# Mutating a nanobody against a TOBE domain

The site on this TOBE domain-containing protein from Hyphomicrobiales poses a problem of mixed chemistry. Hydrophobic side chains lie among charged groups and exposed backbone, so a binder must cover the former without burying the latter unpartnered. Every structure and outcome described here comes from computational prediction, and none from experiment.

Target sequence: MGEANFLPAKVSRTAGDEAEVETALGRAVLPAAAFVSGSPVDGQAVTLCIRPEHFRSAQADEPTVSLGRGRITGSAFFGTHHRCHVAADGMVLTAHLPQTETPDVGAELDLRLTADSIVVLQDGAGV

Starting nanobody: EVQLVESGGGLVQPGGSLRLSCAASGRTSSLRELGWFRQAPGQEREFVALILWYEPITDYSDSAKGRFTISRDNAKNTVYLQMNSLKPEDTGVYFCAAYSVGERVELYWGQGTQVTVSS

Modelled complex:
């Protein structure tokens, strides 16, 4: 498994082939297929697993969901992308931004992803 | 409500070691993720390490990798940070943070413990 972000969440609603999850940053609707261990369960504590390379700009050519906003606290250029640390409501996420961006430390970033790029880990708490 | 209390900070020489503890109390059944952050004077608070409470998953900042180890003892509701090969740039206040998933997703912070690495 490569580099990943782990974002605590709670299933706040299930409906059909979708589930709404709540994080410290807000709510997001995900496909039920993102839940790799089984069907979503109302009220279940879960963890969102998000790869840094899956973050997208607001101008992406595909539908995205926003997890909320964060602030860039560090950035390094790796030729094909910028590896950025983003502080969001007390947590730090790693995001890869396209080489065409000019990420500035201190700038805000909308934390957007395609919904199918998020993997939901269902905790084994109390098993 | 969750309360976090850090301990184990102090003065240490470069190359030395410290073990920080973060004891959680209150509604601890809802804990899902704990971590360590640090803040040097005049700097923003920075991520050091995290651990998932119910999964064998940890993560570290680039500066912590290879030198620091986060661990947990669920029976004691305690998270540890073993810090080895300490350098002057590791000086700062180390904060424990916890995500709890109860009725809402909540973030809690401890008061911090001072780590000073002096030559």
């Amino acid at each position: 498994m490569g580099e990943a972000n782990f974002l605590p969440a709670k299933v706040s609603r299930t409906a059909g082939d979708e589930a709404e999850v709540e994080t410290a940053l807000g709510r997001a609707v995900l496909p039920a297929a993102a839940f790799v261990s089984g069907s979503p369960v109302d009220g279940q504590a879960v963890t969102l697993c998000i790869r840094p390379e899956h973050f997208r700009s607001a101008q992406a050519d595909e539908p995205t969901v926003s997890l909320g906003r964060g602030r860039i606290t560090g950035s390094a250029f790796f030729g094909t992308h910028h590896r950025c640390h983003v502080a969001a409501d007390g947590m730090v996420l790693t995001a890869h931004l396209p080489q065409t961006e000019t990420p500035d430390v201190g700038a805000e970033l909308d934390l957007r992803l395609t919904a199918d790029s998020i993997v939901v880990l269902q905790d084994g708490a109390g098993v | 409500e969750v309360q976090l209390v850090e301990s184990g900070g102090g003065l240490v020489q470069p190359g030395g070691s410290l073990r920080l503890s973060c004891a959680a109390s209150g509604r601890t059944s809802s804990l899902r993720e704990l971590g360590w952050f640090r803040q040097a004077p005049g700097q923003e608070r920075e991520f050091v390490a995290l651990i998932l409470w119910y999964e064998p998953i940890t993560d570290y900042s680039d500066s912590a990798k290879g030198r620091f180890t986060i661990s947990r003892d669920n029976a004691k509701n305690t998270v540890y940070l073993q810090m080895n090969s300490l350098k002057p740039e590791d000086t700062g206040v180390y904060f424990c943070a916890a995500y709890s998933v109860g009725e809402r997703v909540e973030l809690y912070w401890g008061q911090g413990t001072q780590v000073t690495v002096s030559s």

Numbering runs sequentially along each chain and follows no antibody scheme. The nanobody's CDR loops initially meet the target around Phe6, Pro8 and Lys10, while its framework rests against Gly90 and Val92. Each round mutates the parent, meaning the best design so far, and is judged against it.

## Leu52 to Phe and Glu55 to Arg

In CDR2, Leu52 lies against the target's Phe6, and Glu55 grazes target residues Gln122 to Gly124. Against the parent, the double mutant likely loses on binding. It cannot be placed reliably on the target, so no contacts explain the loss, although a phenylalanine could crowd Phe6. The parent stands.

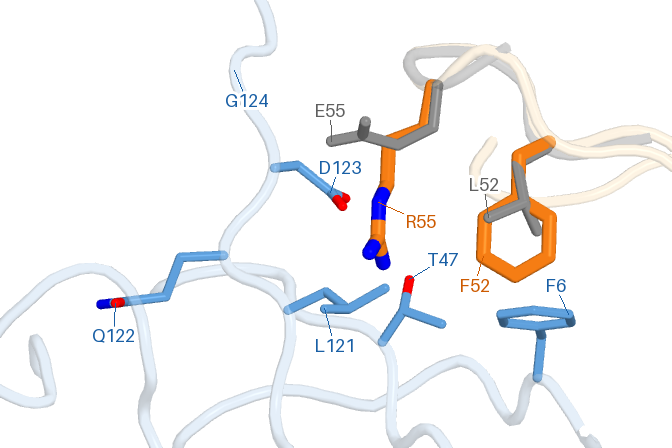
Leu52 to Phe and Glu55 to Arg, overlaid on the parent's pose near target Phe6 and Asp123, with old side chains gray, new ones orange and target residues blue. These views use one predicted model apiece and draw its polar contacts as dashes; only those that persist from model to model count as bonds in the text.

## Glu33 to Gln and Glu55 to His

Glu33 in CDR1 touches the target's Pro8, while Glu55 sits loosely beside its Asp123. This variant is predicted to be a much stronger binder than the parent. Gln33 keeps Pro8 and hydrogen-bonds to the backbone of Phe6, and His55 meets the target's Leu121 and hydrogen-bonds to Asp123. Each mutation trades a carboxylate for a hydrogen-bond donor, which plausibly suits these acceptors, though their shares cannot be separated. Both carry forward.

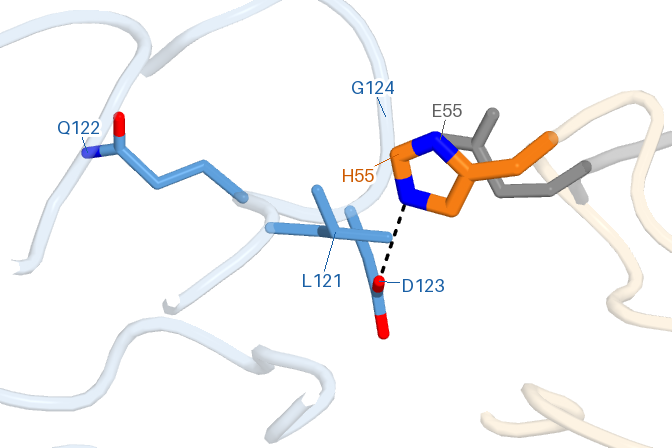
Glu55 to His beside target Leu121, Gln122 and Asp123.

## His55 to Glu and Pro56 to Asp

His55 engages the target's Leu121 and Asp123, whereas Pro56 has no lasting contact. The pair is expected to leave the nanobody far less able to bind. Glu55 merely brushes Asp123, and Asp56 finds no partner. Losing the histidine's contacts and adding negative charge near an aspartate probably both hurt, and removing proline may loosen the loop. Neither mutation is kept.

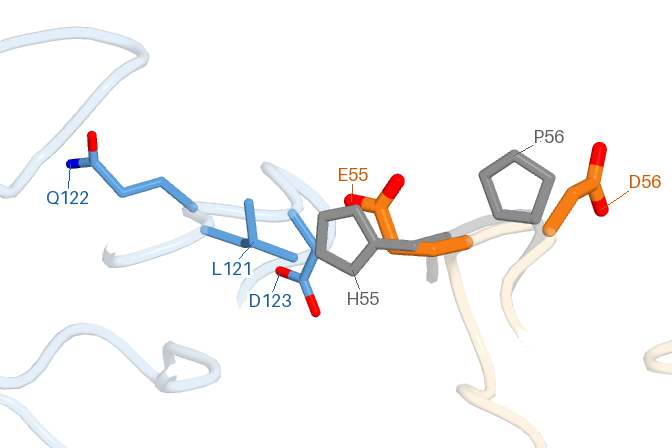
His55 to Glu and Pro56 to Asp near target Leu121 and Asp123.

## Arg32 to Val and Val101 to Ala

Arg32 in CDR1 touches the target's Ala45 and forms a salt bridge with Asp123; Val101 in CDR3 contacts its Lys10 and Ala45. What these mutations do, in the model, is boost binding. Val32 still touches Asp123 without the salt bridge, and Ala101 retains Ala45. Nearby, the binder's Leu50 reaches Phe6, Leu52 reaches Thr47, and His55 gains a hydrogen bond to the Gln122 backbone, although some framework and CDR3 contacts lapse. The smaller side chains may let CDR2 settle closer. This variant becomes the parent.

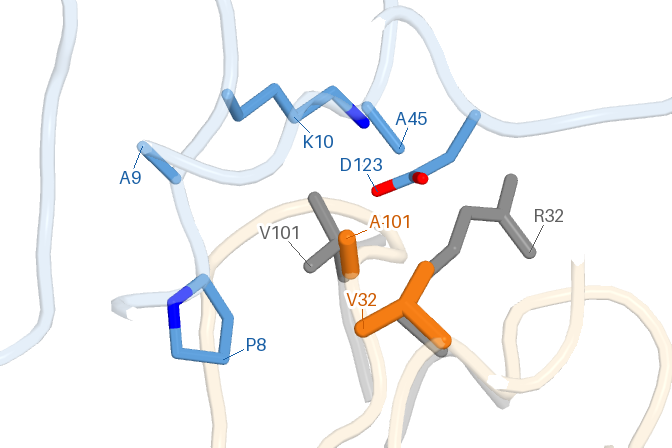
Arg32 to Val and Val101 to Ala with target Lys10, Ala45 and Asp123.

## Val32 to Lys and Ile57 to Trp

Val32 contacts the target's Asp123, and Ile57 in CDR2 leans on its Phe6. Against the parent, this pair likely loses heavily on binding, and no dependable complex emerges. Tryptophan may be too large beside Phe6. Positive charge alone is a poor explanation, since earlier designs accommodate arginine at position 32. The parent is retained.

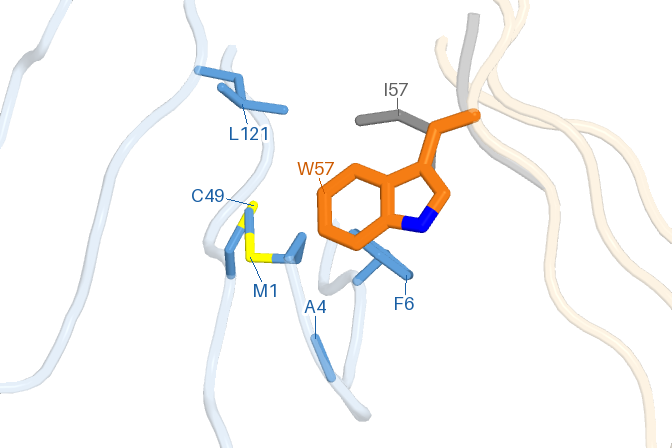
Ile57 to Trp, overlaid on the parent's pose near target Ala4, Phe6 and Leu121.

## His55 to Leu and Glu103 to Tyr

His55 touches the target's Leu121 and hydrogen-bonds to Gln122 and Asp123, while Glu103 in CDR3 only skims its Lys10. The variant is predicted to be a much weaker binder, with no trustworthy pose. Leucine cannot make the histidine's hydrogen bonds, which offers one explanation, but the tyrosine may contribute. Both mutations are dropped.

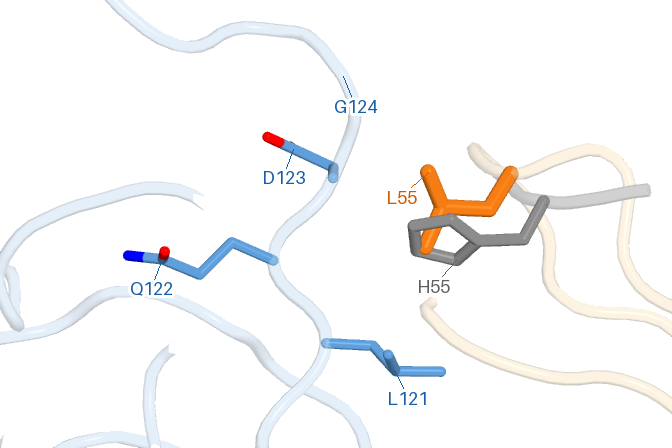
His55 to Leu beside target Leu121, Gln122 and Asp123.

## Tyr99 to Trp and Leu107 to Pro

In CDR3, Tyr99 lies against the target's Pro8 and Met91, and Leu107 covers its Gly90. These mutations are expected to leave the nanobody far less able to bind, and the modelled placement becomes uncertain. The larger ring might not fit, or proline might distort the base of the loop. The parent is unchanged.

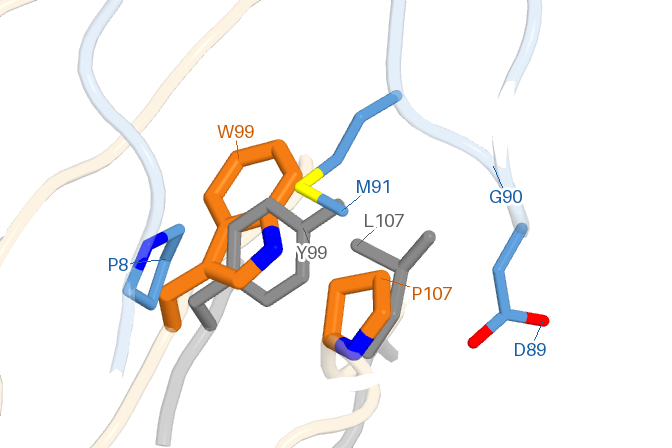
Tyr99 to Trp and Leu107 to Pro with target Pro8, Gly90 and Met91.

## Tyr54 to Arg, Asp59 to Ser and Gly102 to Ile

Tyr54 rests on the target's Asp123 and Gly124, Asp59 touches its Phe6, and the Gly102 backbone hydrogen-bonds to its Lys10. Together the mutations sharply reduce predicted binding. Yet Arg54 forms a salt bridge with Asp123, and Ser59 and Ile102 preserve their predecessors' contacts. The contact with Gly124 disappears, as does that of Val32 with Asp123, but this hardly explains so large a loss. None is kept.

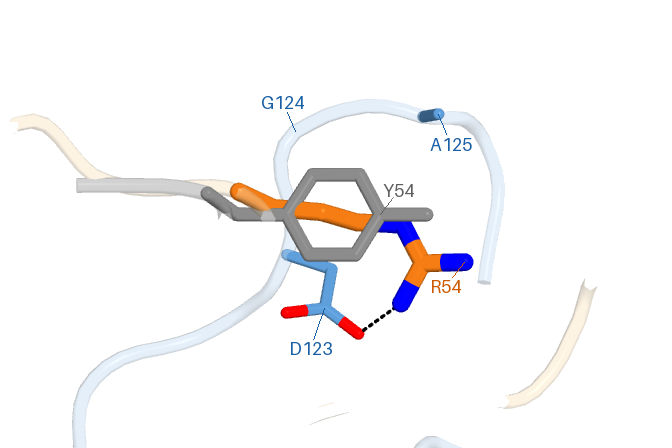
Tyr54 to Arg beside target Asp123, Gly124 and Ala125.

## Ile57 to Phe and Val105 to Tyr

Ile57 adjoins the target's Phe6, and Val105 in CDR3 contacts its Pro8 and Ala9. Against the parent, this variant likely loses by a wide margin, and it finds no convincing pose. Both mutations substitute rigid rings for branched aliphatic groups, so either could be a poor fit. The parent stays.

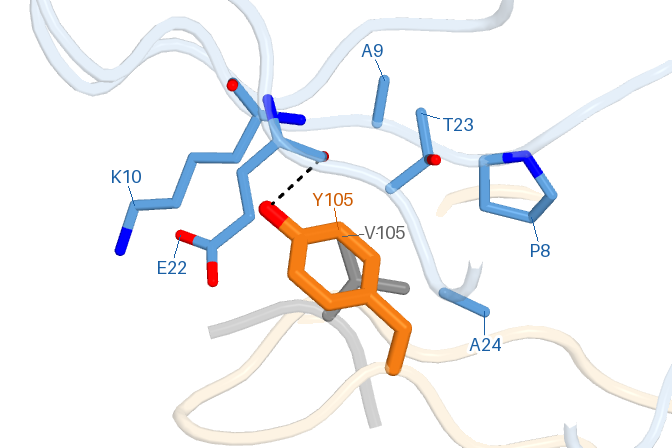
Val105 to Tyr among target Pro8, Ala9, Glu22 and Ala24.

## Gly102 to Tyr and Val105 to Phe

Gly102 makes its backbone hydrogen bond to the target's Lys10, with Val105 nearby on Pro8 and Ala9. The variant is predicted to be a far weaker binder, and its position on the target is unresolved. A ring at 105 may again be unsuitable, or the loop may need glycine's flexibility at 102. Neither mutation carries forward.

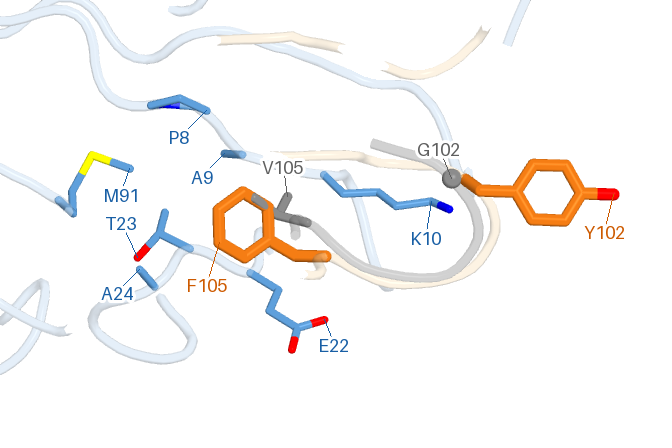
Gly102 to Tyr and Val105 to Phe near target Pro8, Ala9 and Lys10.

## Leu50 to Gln, Tyr99 to Phe and Arg104 to Tyr

Leu50 contacts the target's Phe6, Tyr99 meets its Pro8 and Met91, and Arg104 has no consistent partner. The trio is expected to leave the nanobody less able to bind. Phe99 keeps the same neighbours and Tyr104 stays unengaged, but Gln50 scarcely reaches Phe6. Weaker hydrophobic cover of that ring is a plausible cause, though no variant isolates it. The parent remains.

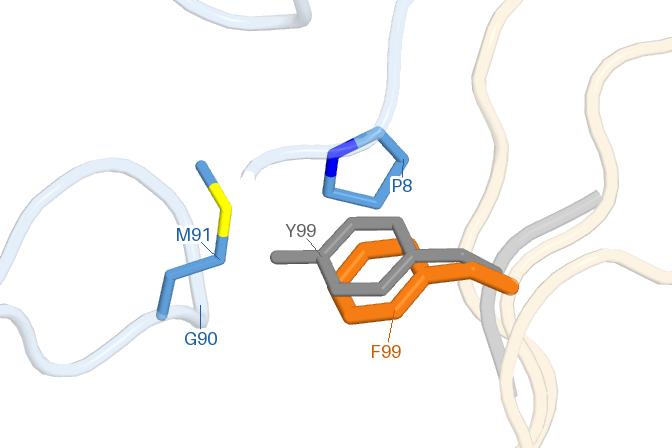
Tyr99 to Phe with target Pro8, Gly90 and Met91.

## Tyr54 to Asn, Glu103 to Asp and Val105 to Leu

Tyr54 lies over the target's Asp123 and Gly124, Glu103 grazes its Lys10, and Val105 touches Pro8 and Ala9. The computed effect of these mutations is to boost binding. Asn54 hydrogen-bonds to Asp123, and the Asp103 backbone to Lys10. Leu105 keeps the valine's contacts, extends to target Glu22, Thr23 and Ala24, and makes a backbone hydrogen bond to Glu22. Leucine seems to supply reach without a ring's rigid bulk, although any of the mutations could drive the gain. All pass into the new parent.

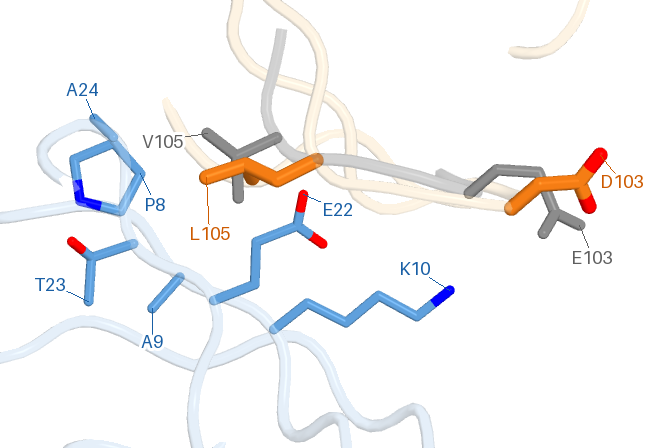
Val105 to Leu and Glu103 to Asp with target Pro8, Lys10, Glu22 and Ala24.

## Ser29 to Gly, Asp59 to Gly and Ala101 to Pro

Ser29 in CDR1 makes no persistent contact, Asp59 touches the target's Phe6, and Ala101 sits against its Lys10 and Ala45. Against the parent, this combination likely loses badly, and no reliable pose results. Glycines could loosen the first two loops, while proline could bend CDR3 away from Lys10. The mutations are discarded.

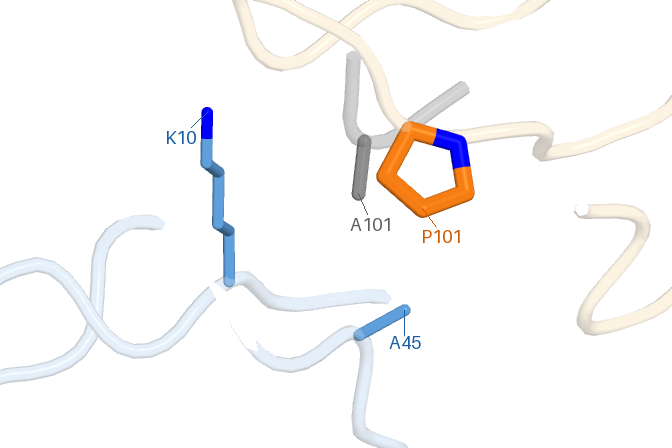
Ala101 to Pro beside target Lys10 and Ala45.

## Val32 to Lys, Ala101 to Val and Leu105 to Val

Val32 now touches the target's Pro8, Ala101 meets Lys10 and Ala45, and Leu105 spans from Pro8 to Ala24. The variant is predicted to be a much weaker binder, without a well-defined complex. Both valines occur in earlier designs that dock, so neither is inherently incompatible. Undoing the later fit while placing lysine beside Pro8 may be too costly in combination. The parent is kept.

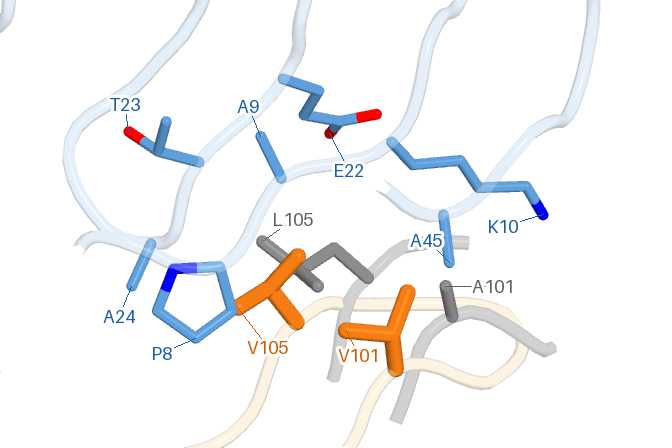
Leu105 to Val and Ala101 to Val near target Lys10, Glu22, Ala24 and Ala45.

## Tyr99 to Phe and Ala101 to Leu

In this parent, Tyr99 touches the target's Pro8 and Ala24 and hydrogen-bonds to its Asp89 backbone; Ala101 contacts Lys10 and Ala45. The pair is expected to leave the nanobody far less able to bind. Phe99, lacking the hydroxyl, loses that bond and lies against Pro8, Gly90 and Met91. Leu101 retains the alanine's partners, but the backbone bonds from Gly102 to Lys10 and from Leu105 to Glu22 vanish, suggesting that CDR3 is displaced. Neither mutation is adopted.

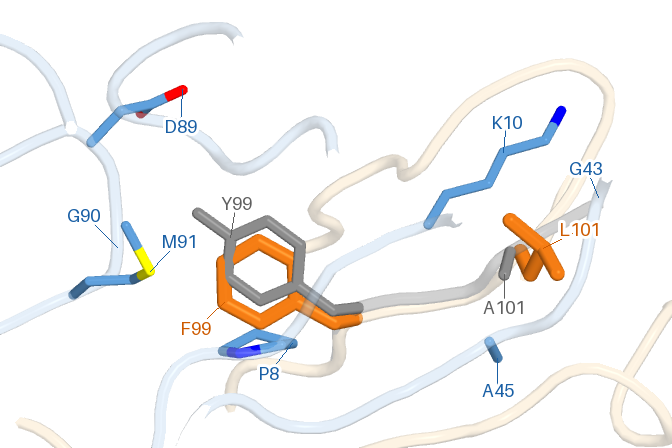
Tyr99 to Phe and Ala101 to Leu with target Pro8, Lys10, Ala45 and Asp89.

## Gln33 to Trp and Ala101 to Val

Gln33 hydrogen-bonds to the target's Phe6 backbone and touches Pro8, while Ala101 adjoins Lys10 and Ala45. These mutations greatly reduce predicted binding and leave the pose in doubt. Because valine at 101 is accommodated earlier, suspicion falls more on tryptophan, which is unlikely to reproduce the glutamine's bond in the same space. The parent stands.

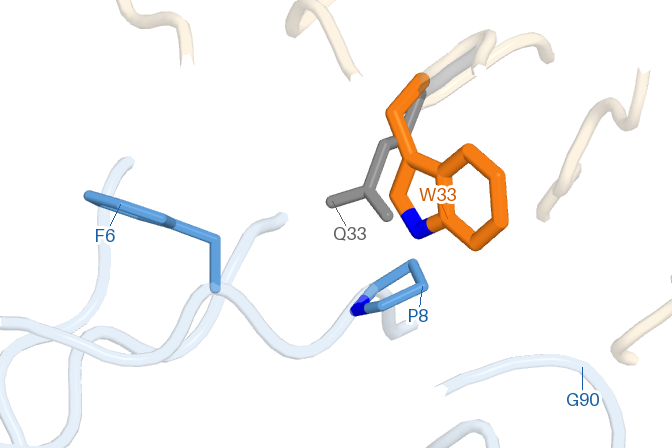
Gln33 to Trp, overlaid on the parent's pose near target Phe6, Pro8 and Gly90.

## The resulting design

The best design overall carries Arg32 to Val, Glu33 to Gln, Tyr54 to Asn, Glu55 to His, Val101 to Ala, Glu103 to Asp and Val105 to Leu. It is predicted to bind far better than the starting nanobody, through a confidently modelled interface.

Final sequence: EVQLVESGGGLVQPGGSLRLSCAASGRTSSLVQLGWFRQAPGQEREFVALILWNHPITDYSDSAKGRFTISRDNAKNTVYLQMNSLKPEDTGVYFCAAYSAGDRLELYWGQGTQVTVSS

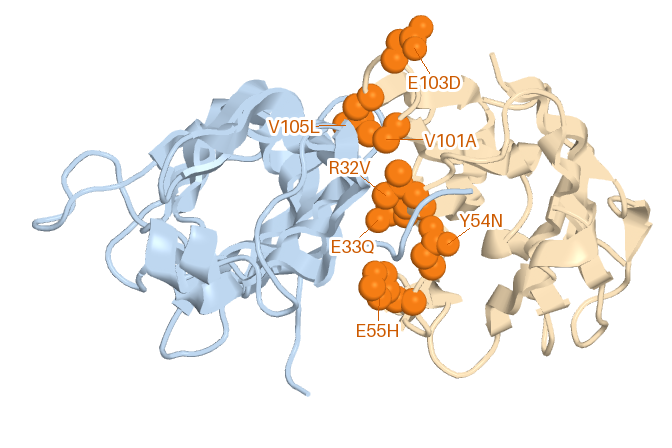
The final complex, with the target pale blue, the binder pale orange and side chains that differ from the start as orange spheres.

## What the target asks of a binder

The predictions favor modest aliphatic side chains on the target's hydrophobic surface: Leu52 and Ile57 against Phe6, Val32 against Pro8, and Leu105 reaching from Pro8 to Ala24. At the polar edges they favor hydrogen-bond donors, with Gln33 at the Phe6 backbone, Asn54 and His55 at Asp123, and Tyr99 at the Asp89 backbone. A compact Ala101 and Gly102 accompany the backbone bonds from CDR3 to Lys10. The unmutated framework supports these loops, with Phe37, Phe47 and Trp109 over the target's Gly90 and Val92, and Glu44 and Asp62 forming salt bridges with its Arg71 and Arg83.

The predictions disfavor variants that bring aromatic rings to binder positions 33, 52, 57, 102 or 105, proline into CDR3, lysine to 32, or a replacement for His55 or Tyr99. A salt bridge to Asp123 appears neither necessary nor sufficient. Since every round combines mutations, these preferences remain inferences about individual positions.